The target is SsrA-binding protein from Mycobacterium ulcerans: MAAQSKQAKPSGKQGGKKIIATNRKARHNYSIIEVFEAGVALQGTEVKSLRERHASLVDAFATVDDGEVWLRNLHIPEYLHGTWTNHEPRRNRKLLLHRRQIDTLFGKIREGNFALVPLSMYFLDGKVKVELALARGKHAHDKRQDLARRDAQREVIRELGRRAKGMG

The starting design is a 77-residue minibinder: DDEETVRRKLREIFEQFLRELREAKAEGDEAAMEFLALLAYQKAAMLLSSIGDEELYRAFVRLARRHVDEAIEEVRQ

Here is the predicted structure of the unmutated complex.
Amino acid sequence: MAAQSKQAKPSGKQGGKKIIATNRKARHNYSIIEVFEAGVALQGTEVKSLRERHASLVDAFATVDDGEVWLRNLHIPEYLHGTWTNHEPRRNRKLLLHRRQIDTLFGKIREGNFALVPLSMYFLDGKVKVELALARGKHAHDKRQDLARRDAQREVIRELGRRAKGMG
Amino acid sequence: DDEETVRRKLREIFEQFLRELREAKAEGDEAAMEFLALLAYQKAAMLLSSIGDEELYRAFVRLARRHVDEAIEEVRQ
Repeated sequence: MAAQSKQAKPSGKQGGKKIIATNRKARHNYSIIEVFEAGVALQGTEVKSLRERHASLVDAFATVDDGEVWLRNLHIPEYLHGTWTNHEPRRNRKLLLHRRQIDTLFGKIREGNFALVPLSMYFLDGKVKVELALARGKHAHDKRQDLARRDAQREVIRELGRRAKGMG
Repeated sequence: DDEETVRRKLREIFEQFLRELREAKAEGDEAAMEFLALLAYQKAAMLLSSIGDEELYRAFVRLARRHVDEAIEEVRQ
């Protein structure tokens, strides 16, 4: 809802959402079509690490495989106070979305011109959430619009020419 | 699908990526070049998940990244 409402969450309640990471490259370079709040399946050491350290969303993206959404290239640093087991920092992680949302995303990805990119990660009510975006190329869209604009301009010029002849 | 079919489809993905990259490069459109790489990575990852060939996926990504980086450098010249 936030992306469509133009309203940020009330500033007086910012303590309910703690930013872990943002993806400024994606927001700058891509056209954001739709945004989803997703959960993420994490190991205990990953959650502990995120409470103390930042994650990286650089070059991260998601895929839809076998009816699930997987986040690739998310970097979560190892938990420094871990005992004898720790997580692999760049392992693929399952995103938790409603089935209807997964079906919608699968349909869009199959069209071939949309990508799934994380825009941010944050704690919300003690749980880690990912702001997942359905994105399209900003400048490829602009190129297509330029062609359509030129075609429309030619039509206007032709219409003016017909009107001048009719009046003449 | 079998490995031959997967490899053929992977090659098709890469060839289409190269064609679109050349067009974006000719227009100096760096954001488009980055997005084309992202689309290619996503398509390759989904295709290769069926056979689990991480080495082939990494080779694909390295090659695509090199083409994009070279194209961006040339545009900035």

The binder's second helix lies across a largely hydrophobic patch formed by target Y30, F61, I109, F114 and A115, with charged K25, D65 and R72 around it. All structures and binding outcomes here are computational predictions, and none has been measured. Each candidate modifies the current lead, initially the starting design.

## Candidate 1

Binder F35 nestles among target Y30, F114, A115 and A135 through G137, while S49 hydrogen-bonds to target D65. Does F to Y at position 35, with S to H at position 49, favour binding?

Result: It is predicted to disfavour binding. Y35 hydrogen-bonds to the target's N113 backbone but loses F114, A115 and A135, and H49 reaches target D66. The added hydroxyl may suit this patch poorly, though either substitution could be responsible.

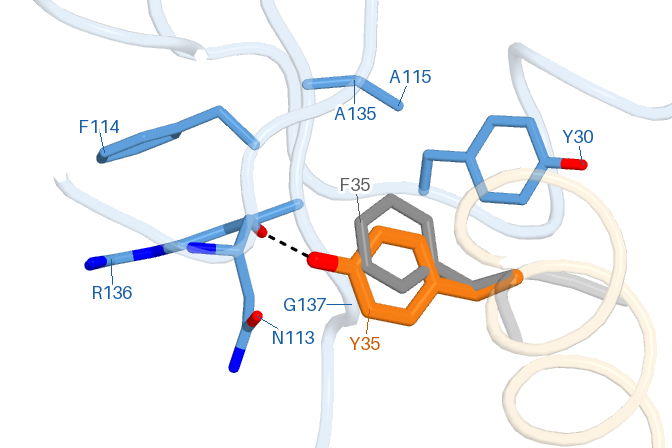
F to Y at position 35, with the old side chain gray, the new one orange, and target residues including Y30 and N113 blue. The close-ups each come from a single predicted structure, whose polar contacts are dashed; the text goes by what most predictions agree on, which may be fewer bonds.

## Candidate 2

Binder E34, next to F35, forms a salt bridge with target K25. With E to M at position 34 and F to Q at position 35, does the binder gain or lose affinity?

Result: A large loss is predicted. The binder cannot be placed reliably, perhaps because it gives up a charge pair while putting a polar amide against a hydrophobic surface.

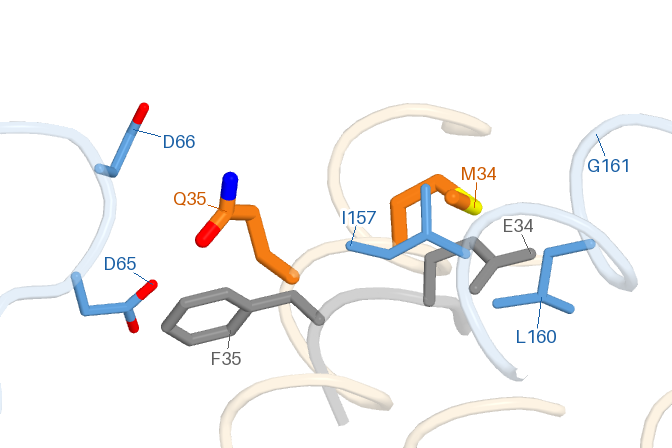
E to M at position 34 and F to Q at position 35, shown with target D65, D66 and I157.

## Candidate 3

Binder E27, in the first helix, has no consistent target partner. Is E to W at position 27, with F to Y at position 35, harmful or helpful?

Result: Harmful, as modelled. The binder shifts, W27 meets target Q153, and Y35 bonds to the backbone of target N113 and H141. Tyrosine again loses target F114, A115 and A135, making it the likelier culprit.

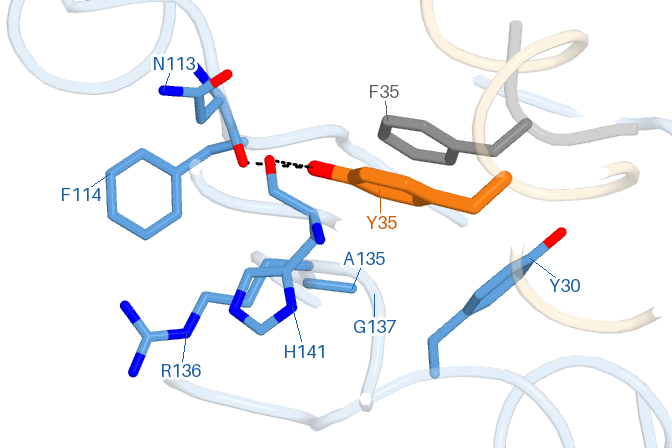
F to Y at position 35, with target Y30, N113 and H141.

## Candidate 4

Binder Q42 rests against target F61, I109 and A115 and hydrogen-bonds to the backbone of F114 and L116. Does Q to I at position 42 make the binder less sticky?

Result: Yes, far less sticky in the prediction, with no dependable binding arrangement. Isoleucine cannot make those bonds, and its branched bulk may fit badly so near the target backbone.

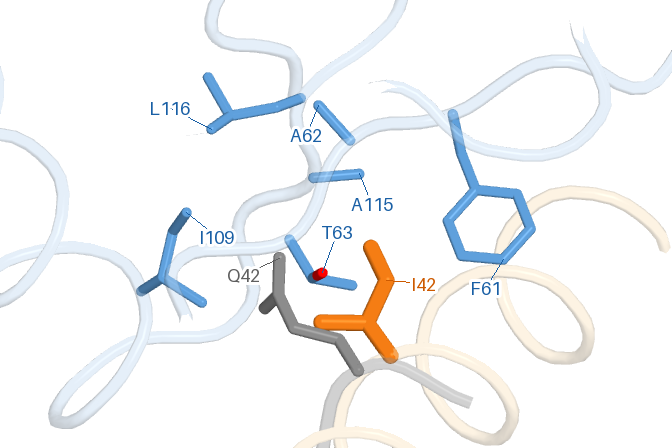
Q to I at position 42, with target F61, T63 and I109.

## Candidate 5

Binder A45 touches target F61 and R72, and F35 still occupies the patch by target Y30. Does F to K at position 35, with A to Y at position 45, favour binding?

Result: It disfavours predicted binding. The binder docks differently, with K35 pairing with target D66 and Y45 taking over target F114 and A115. Plausibly, the patch rejects the charge and accepts the new ring instead.

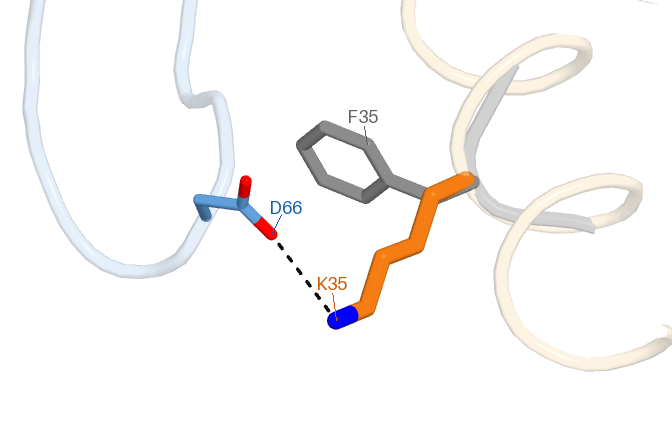
F to K at position 35, with target D66.

## Candidate 6

Here binder E34, the partner of target K25, changes alone. Does E to L at position 34 raise or lower affinity?

Result: Affinity is expected to fall sharply, and no clear docking emerges. The salt bridge is no longer possible, and a greasy side chain, like the earlier methionine, may be ill suited to this polar edge.

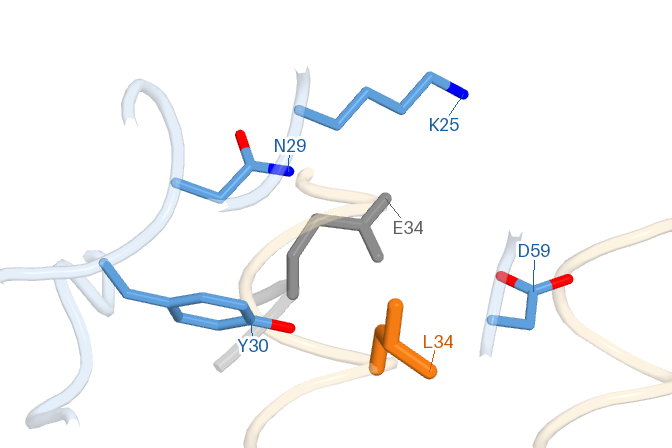
E to L at position 34, with target K25, N29 and Y30.

## Candidate 7

Binder L39 lies against target N113, F114 and A115. Does L to V at position 39 harm or help the complex?

Result: It is predicted to help, and this becomes the current lead. V39 keeps only target N113, but the binder shifts. Its Q42 and A45 reach target T63, and Q42 trades a backbone bond at target F114 for one at V64. The shorter side chain may let the helix settle more comfortably.

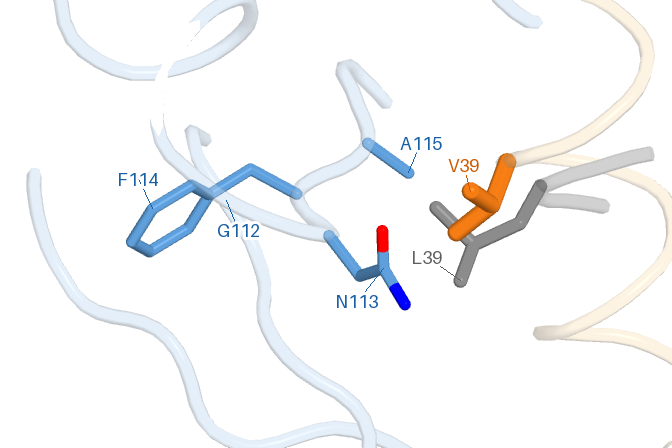
L to V at position 39, with target N113, F114 and A115.

## Candidate 8

Binder Q42 now contacts target T63, V64 and I109, while K43 grazes target N113. Do Q to W at position 42 and K to N at position 43 reduce stickiness?

Result: Yes, predicted binding is far weaker, and the binder's placement is uncertain. Tryptophan is probably too large here, although losing the lysine may contribute.

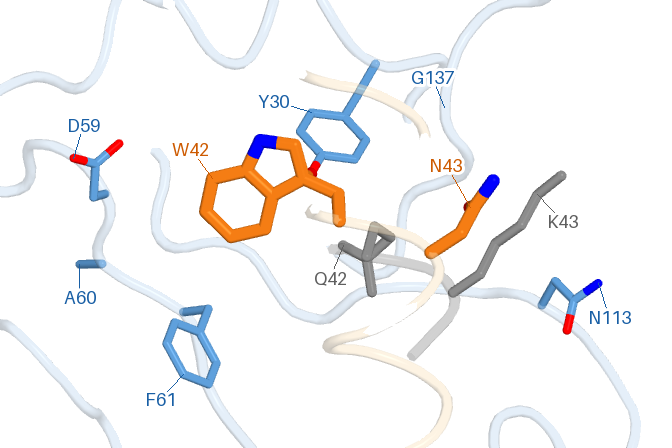
Q to W at position 42 and K to N at position 43, with target Y30, F61 and N113.

## Candidate 9

Binder E23, in the first helix, makes no lasting contact with the target. Does E to G at position 23 favour or disfavour binding?

Result: It probably disfavours binding, by this prediction. G23 finds no partner either. Binder E20 gains a salt bridge to target R158, while E27 approaches the like-charged target D151. These mixed contacts do not explain the result, but glycine may loosen the helix.

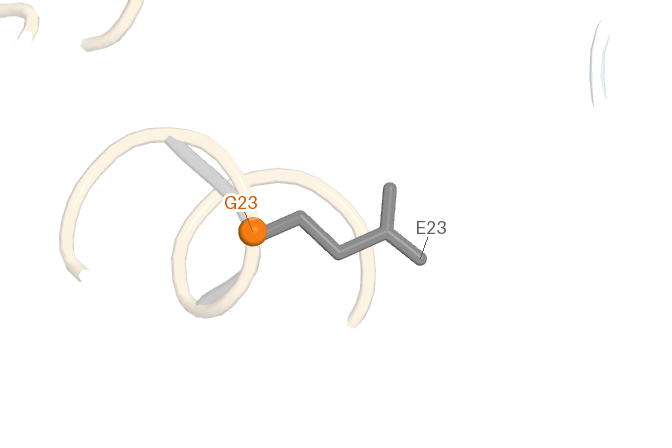
E to G at position 23, with no target residue close enough to draw.

## Candidate 10

Binder E23 remains unpartnered, and V39 touches target N113. Do E to Q at position 23 and V to Y at position 39 bring a gain or loss of affinity?

Result: A large computed loss. Q23 meets target H141 and Y39 engages target N113 and F114, but the binder moves, breaking its salt bridge to target K25 and some F35 contacts. A bulky ring at 39 may lever the helix out of place.

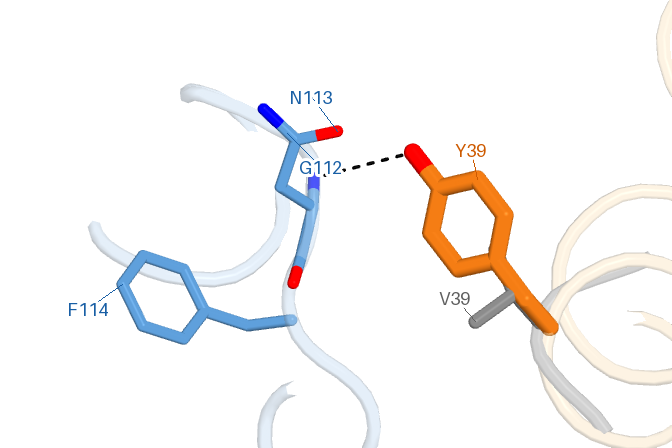
V to Y at position 39, with target G112, N113 and F114.

## Candidate 11

Binder Q42 bonds to the target's V64 backbone, while binder G52 sits in a loop without a regular partner. Is Q to G at position 42, with G to K at position 52, harmful or helpful?

Result: Very harmful, as modelled. G42 only brushes target T63 and I109, K52 finds no partner, and binder E54 loses its salt bridge to target R72. The loop may need glycine's flexibility, but this pair cannot separate the two effects.

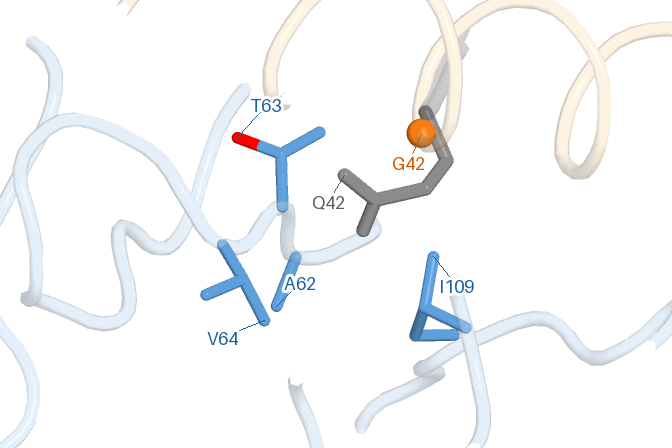
Q to G at position 42, with target T63, V64 and I109.

## Candidate 12

Binder E34 still pairs with target K25, and F35 spans the patch from target Y30 to N113. Do E to Q at position 34 and F to M at position 35 make the binder less sticky?

Result: No, it is predicted to be slightly stickier, and both substitutions join the current lead. Q34 loses the salt bridge and skims target Y30, while M35 holds target Y30, A115, A135 and R136. Keeping 34 polar and 35 hydrophobic may matter more than the charge or the ring.

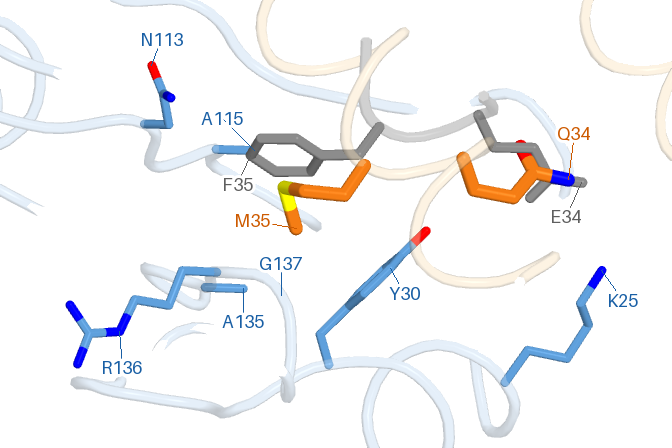
E to Q at position 34 and F to M at position 35, with target K25, Y30 and A115.

## Candidate 13

Binder V61, in the third helix, leans on target F61. Does V to K at position 61 favour binding?

Result: It strongly disfavours modelled binding. K61 ends up near target R72, the binder shifts, and its L38 and A45 lose contacts. Replacing a hydrophobic contact with repulsion between positive charges is the likely cause.

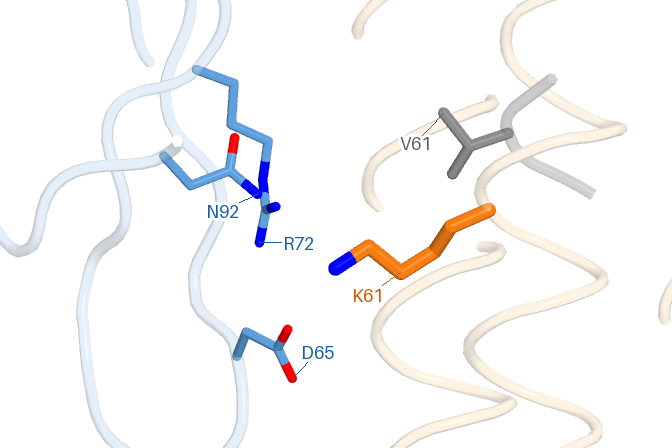
V to K at position 61, with target D65, R72 and N92.

## Candidate 14

Binder Q42 contacts target T63, V64 and I109, and R65 rests against target D59. With Q to G at position 42 and R to K at position 65, does affinity rise or fall?

Result: It is expected to rise, making this the current lead. Both new residues touch the target only lightly, but the binder shifts, bringing its F14 onto target V156 and its E15 into a hydrogen bond with target Q153. Glycine may make room for that move, though neither substitution is tested alone. Candidate 11's loss now seems more likely to involve K52.

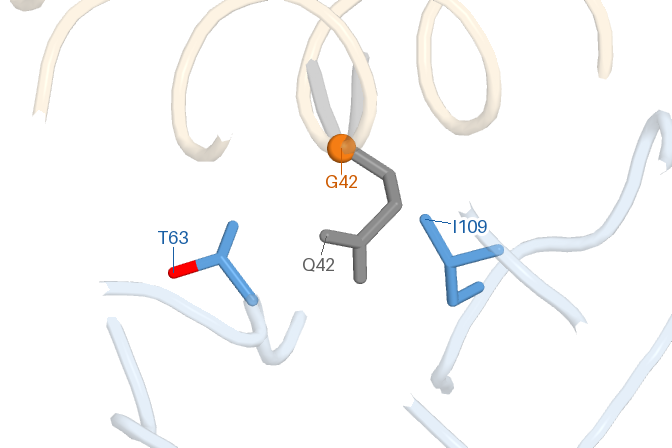
Q to G at position 42, with target T63 and I109.

## Candidate 15

Binder E15 bonds to target Q153, and G42 is just within reach of target T63 and I109. Is E to D at position 15, with G to F at position 42, harmful or helpful?

Result: Very harmful in the prediction, leaving no trustworthy arrangement. Phenylalanine probably crowds position 42, and the shorter aspartate may fall short of target Q153.

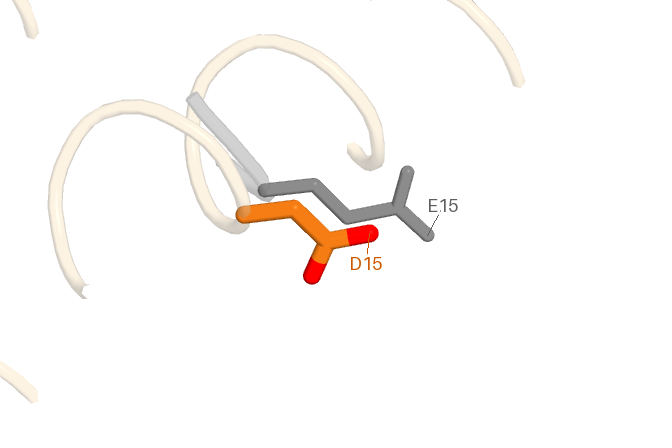
E to D at position 15, with no target residue near enough to show.

## What the target wants

The best design is candidate 14, with far better predicted binding than the start. It carries Q34, M35, V39, G42 and K65: DDEETVRRKLREIFEQFLRELREAKAEGDEAAMQMLALVAYGKAAMLLSSIGDEELYRAFVRLAKRHVDEAIEEVRQ

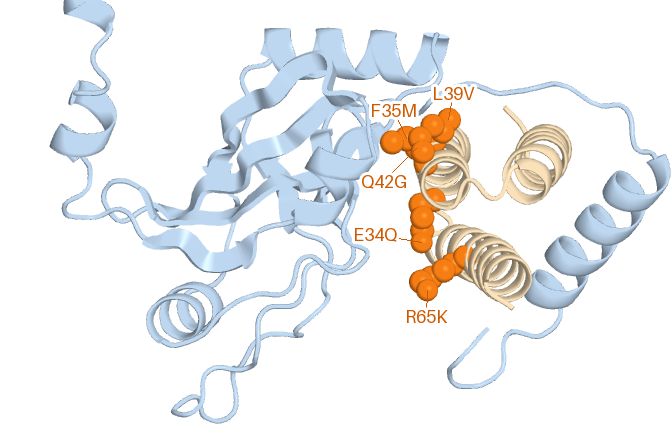
The final complex, with the target pale blue, the binder pale orange, and side chains that differ from the start as orange spheres.

The predictions favour a hydrophobic face on the binder's second helix. M35 and L38 cover target Y30, L38 and Y41 meet target F61, and M46 lies against target F106 and I109. Polar contacts surround this core: binder K43 bonds to the target backbone, E54 pairs with target R72, and E15 reaches target Q153.

On the binder, they favour a polar residue at 34, a hydrophobic one without a polar tip at 35, and a compact one at 39. Position 42 accepts glutamine, or glycine alongside K65, while every candidate with a bulky hydrophobic residue there fares far worse. They also argue against a positive charge at 61, near target R72, and more tentatively against adding glycine at helical position 23 or removing it from the loop at 52.